The starting design is an antibody Fv whose heavy chain (HC) and light chain (LC) sit across the N-terminus and two helical stretches of a DUF1652 domain-containing protein from Pseudomonas. All structures and outcomes here are computed predictions, with no experimental check.

Target: MTLTTGDISRLFEIYMPAYACEASRMADGTVTLQFINKANRDVVTLPSLPTVQLSSAPAIKKLSKSLNEEFAVAIARRGVGA

Starting design: VH: QVQLQESGPGLVKPSETLSLTCTVSGFSVSDNSWHWVRQAPGKGLEWLGVISQSGETEYNTPFTSRLTISVDTSKNQFSLKLSSVTAADTAVYYCARDVDFAFDHWGQGTLVTVSS VL: EIVLTQSPDFQSVTPKEKVTITCRASQSDEYFIHWYQQKPDQSPKLLIKHDDMLQSGIPSRFSGSGSGTDFTLTINSLEAEDAATYYCQQIDDDSYTFGQGTKLEIK

The two are predicted to dock like this:
Amino acid sequence: MTLTTGDISRLFEIYMPAYACEASRMADGTVTLQFINKANRDVVTLPSLPTVQLSSAPAIKKLSKSLNEEFAVAIARRGVGA
Amino acid sequence: QVQLQESGPGLVKPSETLSLTCTVSGFSVSDNSWHWVRQAPGKGLEWLGVISQSGETEYNTPFTSRLTISVDTSKNQFSLKLSSVTAADTAVYYCARDVDFAFDHWGQGTLVTVSS
Amino acid sequence: EIVLTQSPDFQSVTPKEKVTITCRASQSDEYFIHWYQQKPDQSPKLLIKHDDMLQSGIPSRFSGSGSGTDFTLTINSLEAEDAATYYCQQIDDDSYTFGQGTKLEIK
Repeated sequence: MTLTTGDISRLFEIYMPAYACEASRMADGTVTLQFINKANRDVVTLPSLPTVQLSSAPAIKKLSKSLNEEFAVAIARRGVGA
Repeated sequence: QVQLQESGPGLVKPSETLSLTCTVSGFSVSDNSWHWVRQAPGKGLEWLGVISQSGETEYNTPFTSRLTISVDTSKNQFSLKLSSVTAADTAVYYCARDVDFAFDHWGQGTLVTVSS
Repeated sequence: EIVLTQSPDFQSVTPKEKVTITCRASQSDEYFIHWYQQKPDQSPKLLIKHDDMLQSGIPSRFSGSGSGTDFTLTINSLEAEDAATYYCQQIDDDSYTFGQGTKLEIK
């Protein structure tokens, strides 16, 4: 079953509730994800992701766990610098 | 309010084709994926298959040779055909709406009996 | 092929007790589990989606947890109206497999 960009966005928002997510399919078939932190409105863009990482709901659950960890580290670094 | 209603014959003869329709109201059949699930008397739930927004279908493995799911957007319906039925196909048949890969709305179910 | 096994098949329980139902998948990948309640002669009702997301209108005594291959549905203080059959559902790439069900009765 082929996931829509809406499916992808909603799945990321389910597993990453601190963020809004917008998925866009690129002309080459890759997907670009834009995450907006709801608390501070910071935007993180992950350009041109291979479709294999986004090919199923389980794949998106797996990636969302990794992104939660990466985003938590990035926020902690910015807090130390501020 | 989204509502789903199964319809079709309650009695089907062995070797014939079981044919059911799910009428969707309060929502467009074009905007979601839609599932069929059945439950034999006294037994558990068995997923049969799905039709996606794009018209792609996926069927549970035991049914791949006998099951067809289709959509009629002009009537806001989707349908199930199960060929070559036997008594083992006697069950309550449910249609369901897919939201976030979960079935958030179900029809009331319709009993189909396969008997001579 | 995914096999989804619930435990127990049947449980007779006293009101106000804590009830735990388990759902075990045959593989350890990052799958989703949904939980459904079905009362006699009714359609199934979605309780929890995506492991732990309680649905609107479902009492807070219901909760879901787990990861990997082992997932649980917990009812923290059982009420008489919770007598029903409970199904877990695992979402794989192209498969929507239900567990065999767990029937709860009230003592």

Numbering runs sequentially along each chain, without an antibody numbering scheme. Binder residues carry HC or LC, and all others belong to the target.

HC Val50, HC Ser52, HC Glu56 and HC Glu58 gather around the target's Met1, whose backbone hydrogen-bonds to LC Asp94. HC Phe101, LC Phe32 and LC His50 cover a largely hydrophobic patch formed by Leu3, Leu11, Ile14, Tyr15 and Ala57. Salt bridges border it, joining HC Asp100 to Arg10, LC Asp51 to Lys61 and LC Glu30 to Lys65. Each round mutates the current lead, the best design so far, beginning with this one.

Round 1 combines HC Phe101→Ile with LC Asp93→Met. The phenylalanine rests on Leu3, Leu11 and Ala57, and the aspartate hydrogen-bonds to Ser56. The pair is expected to lower affinity sharply and is discarded. The variant cannot be placed reliably on the target. Losing either the broad ring or the hydrogen bond could be responsible.

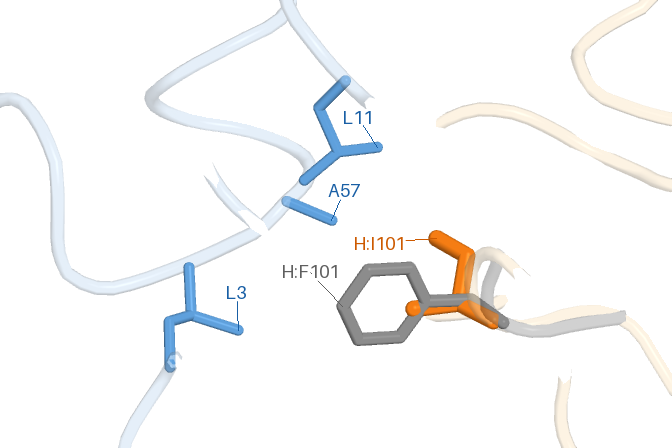
HC Phe101→Ile is overlaid on the earlier pose near Leu3, Leu11 and Ala57, with the old side chain gray, the new one orange and target residues blue. Throughout, dashed lines are the polar contacts of just the one model drawn; the description keeps to bonds found in a majority of the models.

Round 2 tries HC Asp31→Asn and LC Met53→Ile. The aspartate has no lasting target contact, while the methionine lies against Ile14. Compared with the current lead, the pair produces tighter predicted binding, and both mutations are kept. The asparagine still makes no stable contact and the isoleucine only grazes Ile14, so the contacts do not explain the gain.

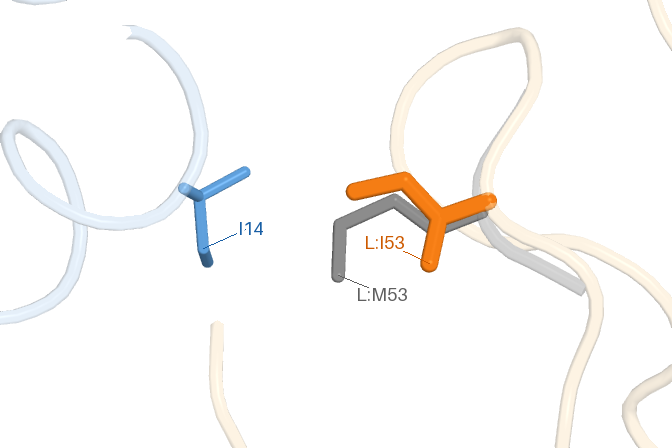
LC Met53→Ile is shown beside the target's Ile14.

Round 3 brings HC Ser52→Lys, HC Asp100→Thr, LC Tyr31→His and LC Phe32→Tyr. The serine touches Met1, and the aspartate pairs with Arg10 and meets Ile14. The old tyrosine contacts Pro58 and Lys61, and the phenylalanine Ala57 and Lys61. The predicted call is greatly reduced binding, so the lead stands. No dependable pose emerges. Removing the Arg10 salt bridge is one plausible cost, but the effects cannot be separated.

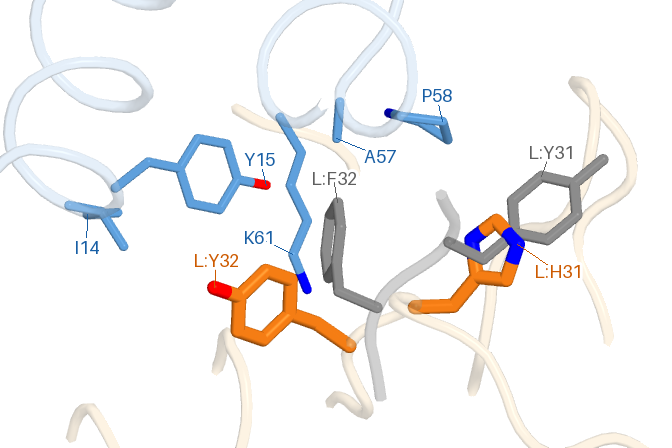
LC Phe32→Tyr and LC Tyr31→His appear with Ile14, Tyr15, Ala57, Pro58 and Lys61.

Round 4 makes only LC Ile53→Val, at the residue that grazes Ile14. The predicted change in binding is a large decrease, and isoleucine stays. The binding pose becomes uncertain. So faint a contact does not explain why removing one carbon should matter this much.

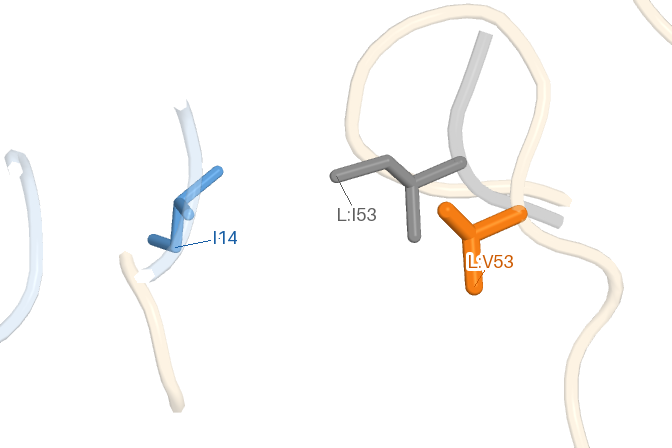
LC Ile53→Val is shown next to Ile14.

Round 5 tests LC His50→Trp. The histidine lies against Ile14 and Tyr15 and hydrogen-bonds to the latter. The mutation is expected to lower affinity steeply and is dropped. There is no trustworthy pose to inspect, but the larger indole may crowd this spot and fail to reproduce the hydrogen bond.

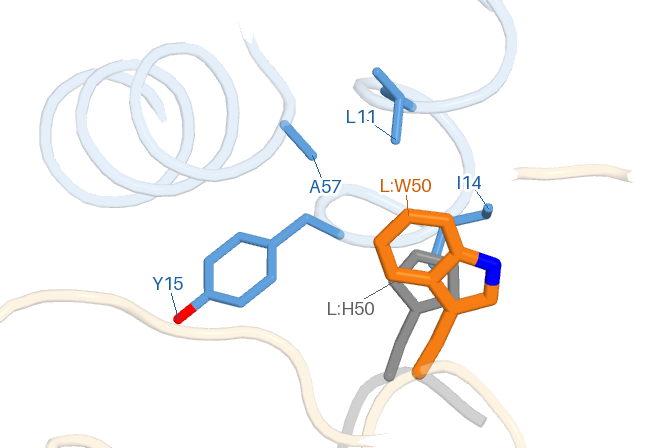
LC His50→Trp appears among Leu11, Ile14, Tyr15 and Ala57.

Round 6 combines HC Val50→Tyr, HC Phe101→Asn, LC Glu30→Thr and LC Tyr31→Phe. In that order, the old residues touch Met1, the hydrophobic patch, Lys62 and Lys65, and Pro58 and Lys61. Against the current lead, the set produces far looser modelled binding and is rejected. Its placement is unresolved. A polar amide facing leucines and a missing charge opposite Lys65 are both reasonable suspects.

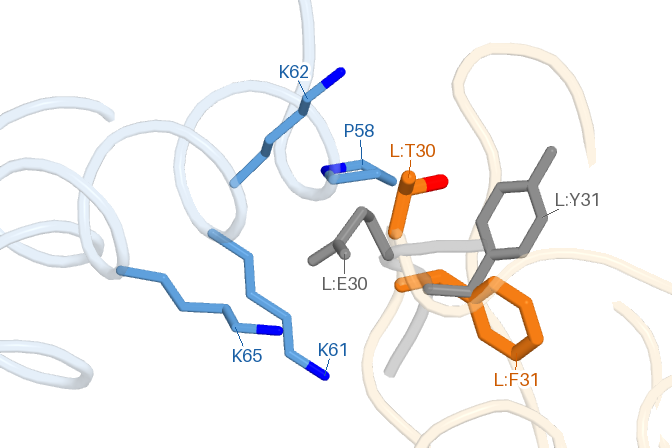
LC Glu30→Thr and LC Tyr31→Phe are overlaid on the earlier pose with Pro58, Lys61, Lys62 and Lys65.

Round 7 makes LC Phe32→Ile, replacing the ring that rests on Ala57 and Lys61. The prediction is strongly enhanced binding, and this becomes the current lead. Isoleucine keeps both contacts and also reaches Tyr15 and Pro58. Nearby, LC Glu30 gains a salt bridge to Lys61. The compact, branched side chain probably fits better between the helices, apparently outweighing a lost contact between HC Glu58 and Met1 and the approach of LC Lys49 to the like-charged Arg10.

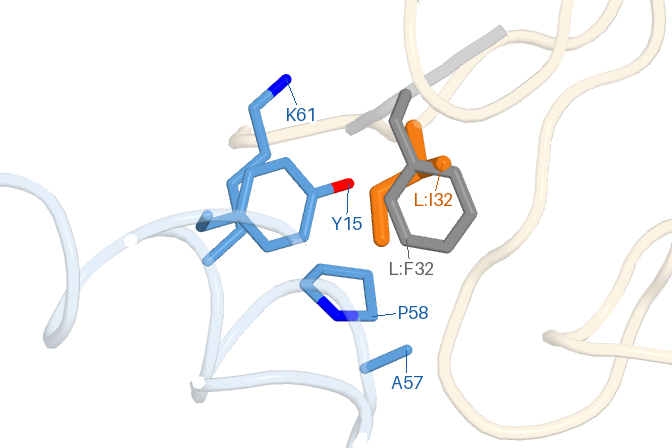
LC Phe32→Ile is shown with Tyr15, Ala57, Pro58 and Lys61.

Round 8 tries HC Ser54→Gln, where the serine has no consistent partner. The computed change in binding is essentially none, so the lead is unchanged. Glutamine just reaches Thr4, while HC Glu56 loses its packing against Met1 and LC Ile32 against Lys61. A glancing contact at the edge seems to add little.

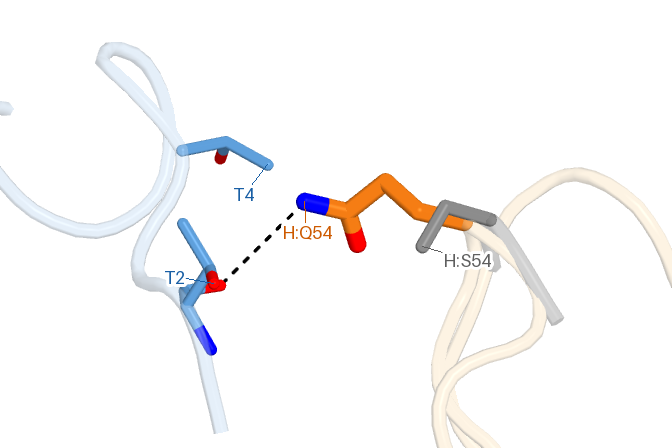
HC Ser54→Gln appears near Thr2 and Thr4.

Round 9 groups HC Phe101→Leu, LC Glu30→Asp, LC Asp51→Glu and LC Asp92→Tyr. The phenylalanine now touches Leu3, Asp7 and Leu11. LC Glu30 pairs with Lys61 and Lys65, LC Asp51 pairs with Lys61, and LC Asp92 skims Pro58. The group is expected to lower affinity and is not kept. Leucine contacts only Ala57, and the shorter LC Asp30 bridges only to Lys65. LC Glu51 holds Lys61 and adds a hydrogen bond to Tyr15, while the tyrosine still only skims Pro58. Reduced reach at HC 101 and LC 30 may account for the loss.

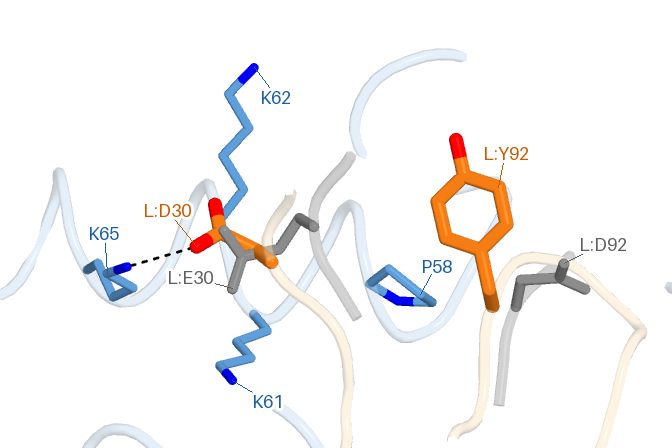
LC Glu30→Asp and LC Asp92→Tyr are shown with Pro58, Lys61, Lys62 and Lys65.

Round 10 tests HC Asp100→Ile, at the residue that pairs with Arg10 and leans on Ile14. Relative to the current lead, it produces looser predicted binding, so aspartate remains. Isoleucine lies against Arg10 and Leu11 but cannot form a salt bridge. Nonpolar contact appears to be a poor substitute for charge pairing here.

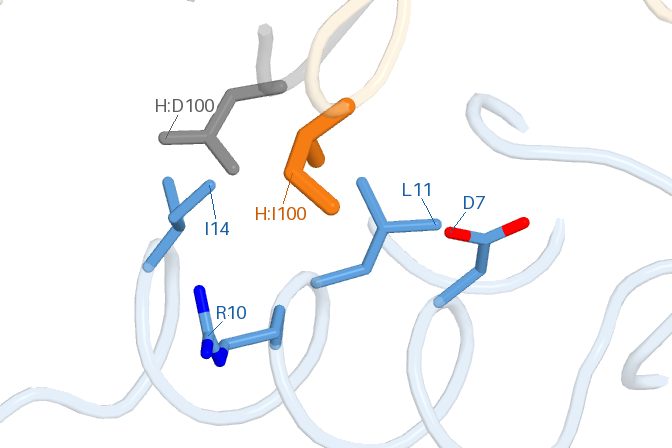
HC Asp100→Ile appears with Asp7, Arg10, Leu11 and Ile14.

Round 11 pairs LC Ile32→Phe with LC His50→Phe. The isoleucine touches Tyr15, Ala57, Pro58 and Lys61, and the histidine Ile14 and Tyr15. The predicted call is much reduced binding, and neither is adopted. Both new rings reach Leu11, but the hydrogen bond to Tyr15 disappears, as does the bridge from LC Glu30 to Lys61. Undoing round 7 probably contributes, leaving the histidine's own share uncertain.

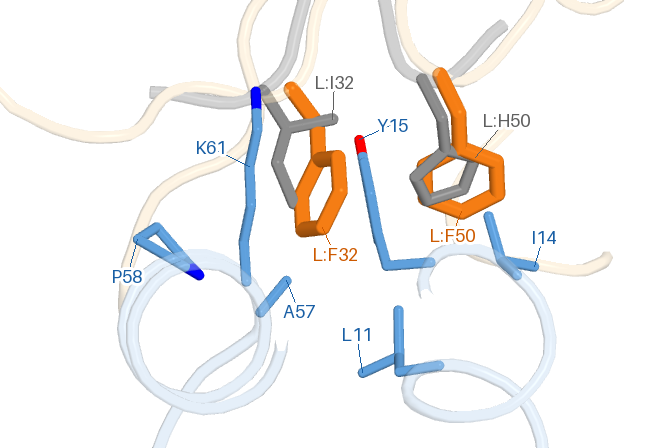
LC Ile32→Phe and LC His50→Phe are shown with Leu11, Ile14, Tyr15, Ala57, Pro58 and Lys61.

Round 12 makes HC Ser52→Ile and HC Phe101→Met. The serine touches Met1, and the ring covers Leu3, Asp7 and Leu11. Predicted binding shows a large decrease, and the lead holds. Isoleucine merely brushes Thr2, the new methionine meets only Ala57, and HC Glu56 loses its Met1 contact and its hydrogen bond to the Thr2 backbone. The grip on both the N-terminus and the hydrophobic patch seems to suffer.

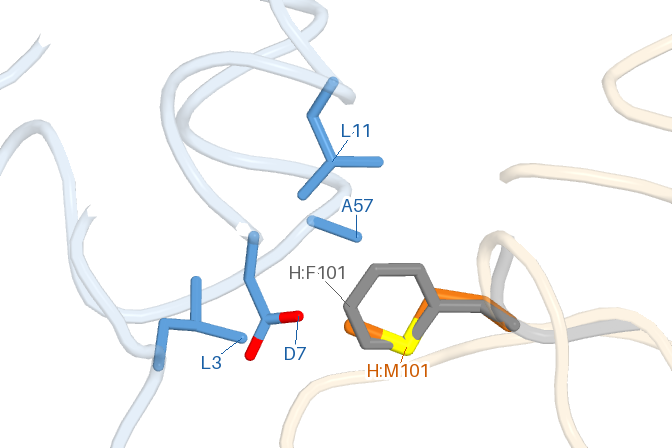
HC Phe101→Met appears with Leu3, Asp7, Leu11 and Ala57.

Round 13 changes that same Met1 neighbour alone, with HC Ser52→Asn. This is expected to leave affinity about where it is, and the mutation is not carried forward. Asparagine keeps the Met1 contact, HC Glu58 regains its own, and HC Phe101 reaches Ala57. One small polar residue evidently can stand in for another here.

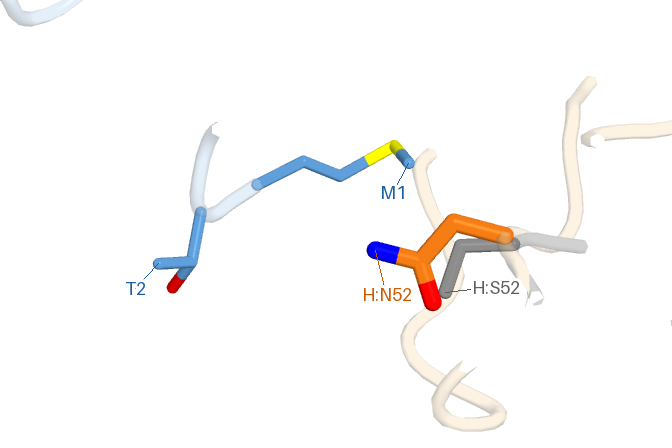
HC Ser52→Asn is shown beside Met1 and Thr2.

Round 14 combines HC Val50→Leu, HC Ser52→Trp, LC Ile32→Gln and LC Ile53→Asn. Both HC residues touch Met1, LC Ile32 sits among Tyr15, Ala57, Pro58 and Lys61, and LC Ile53 grazes Ile14. Compared with the current lead, the set produces far looser computed binding and is discarded. No reliable pose is found. Crowding around Met1 or polar groups at nonpolar contacts could each contribute.

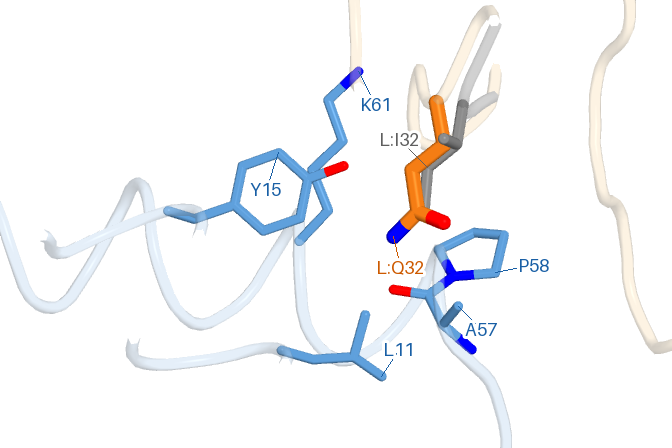
LC Ile32→Gln is overlaid on the earlier pose with Leu11, Tyr15, Ala57, Pro58 and Lys61.

Round 15 tries LC Tyr31→Ile and LC Ile91→Val. The tyrosine hydrogen-bonds to Lys61 through its backbone, and LC Ile91 lightly touches Pro58. The prediction is no appreciable effect on binding, so the lead stays. Both interactions survive. A backbone hydrogen bond needs no particular side chain, which likely explains the tolerance at LC 31.

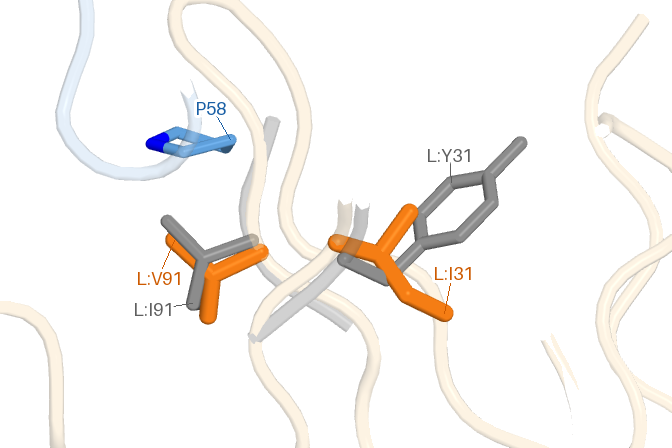
LC Tyr31→Ile and LC Ile91→Val appear near Pro58.

Round 16 brings together HC Ser52→Asn, HC Gln53→Thr, HC Ser54→Gln and LC Asp92→Gly. HC Ser52 touches Met1, the next two residues have no stable contact, and the aspartate skims Pro58. The predicted change in binding is an increase, and all four enter the current lead. HC Gln54 now lies against Thr2 and hydrogen-bonds to its backbone. Asparagine keeps Met1, threonine brushes Thr4, and glycine skims Pro58. Since the mutations at HC 52 and HC 54 are each neutral alone, the gain may depend on the combination positioning the glutamine, though the glycine could also contribute.

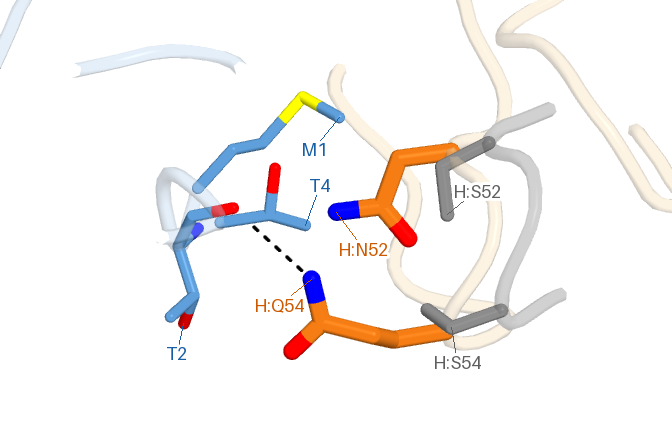
HC Ser52→Asn and HC Ser54→Gln are shown with Met1, Thr2 and Thr4.

Round 17 makes LC Tyr31→His, LC Ile53→Thr, LC Gly92→Tyr and LC Asp94→Glu. The old residues respectively bond to Lys61, graze Ile14, skim Pro58 and bond to the Met1 backbone. The set is expected to lower affinity and is dropped. Both hydrogen bonds persist and the glutamate adds packing against Met1, but threonine loses Ile14. LC Asp93 also loses its bond to Ser56, and HC Gln54 its packing against Thr2. These scattered losses may add up.

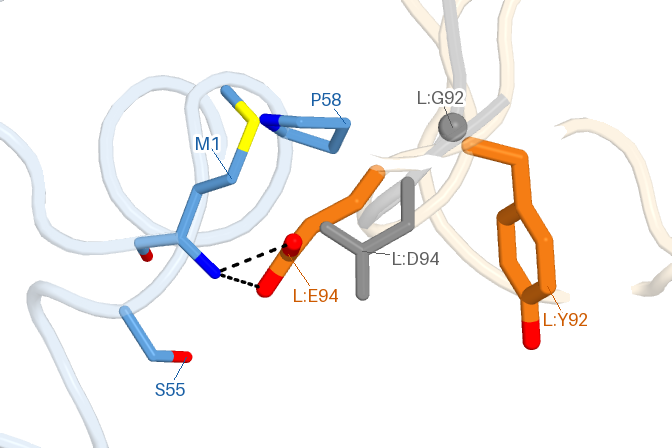
LC Asp94→Glu and LC Gly92→Tyr appear with Met1, Ser55 and Pro58.

The best design overall is the lead from round 16, which has a confidently modelled interface and is predicted to bind far better than the start. It carries HC Asp31→Asn, HC Ser52→Asn, HC Gln53→Thr, HC Ser54→Gln, LC Phe32→Ile, LC Met53→Ile and LC Asp92→Gly.

Final design: VH: QVQLQESGPGLVKPSETLSLTCTVSGFSVSNNSWHWVRQAPGKGLEWLGVINTQGETEYNTPFTSRLTISVDTSKNQFSLKLSSVTAADTAVYYCARDVDFAFDHWGQGTLVTVSS VL: EIVLTQSPDFQSVTPKEKVTITCRASQSDEYIIHWYQQKPDQSPKLLIKHDDILQSGIPSRFSGSGSGTDFTLTINSLEAEDAATYYCQQIGDDSYTFGQGTKLEIK

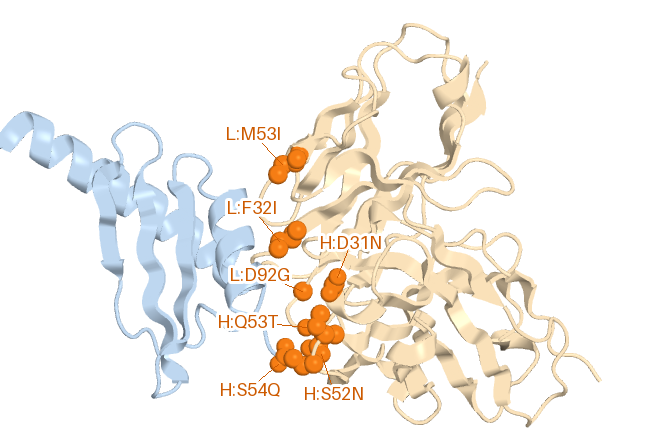
The whole final complex shows the target in pale blue, the binder in pale orange and the side chains that differ from the start as orange spheres.

For this target, the predictions favor a closely fitted hydrophobic centre bordered by acidic residues. The clearest preference is for isoleucine over phenylalanine at LC 32, against Tyr15, Ala57 and Pro58. They also favor histidine at LC 50 to hydrogen-bond with Tyr15, and isoleucine at LC 53 despite its slight contact. Phenylalanine at HC 101 covers Leu3 and Leu11, and every variant replacing it fares worse, although none changes it alone.

Around that centre, the predictions favor HC Asp100 opposite Arg10, LC Asp51 opposite Lys61, and a glutamate at LC 30 long enough to reach both Lys61 and Lys65. At the N-terminus they favor a small polar residue at HC 52 beside Met1, with HC Gln54, HC Glu56 and LC Asp94 hydrogen-bonding to the target's backbone. They argue against tryptophan at LC 50, valine at LC 53 and trading the Arg10 salt bridge for nonpolar contact. On the weaker evidence of combined mutations, they also discourage bulky residues at HC 50 and HC 52, and polar replacements at LC 32 and HC 101.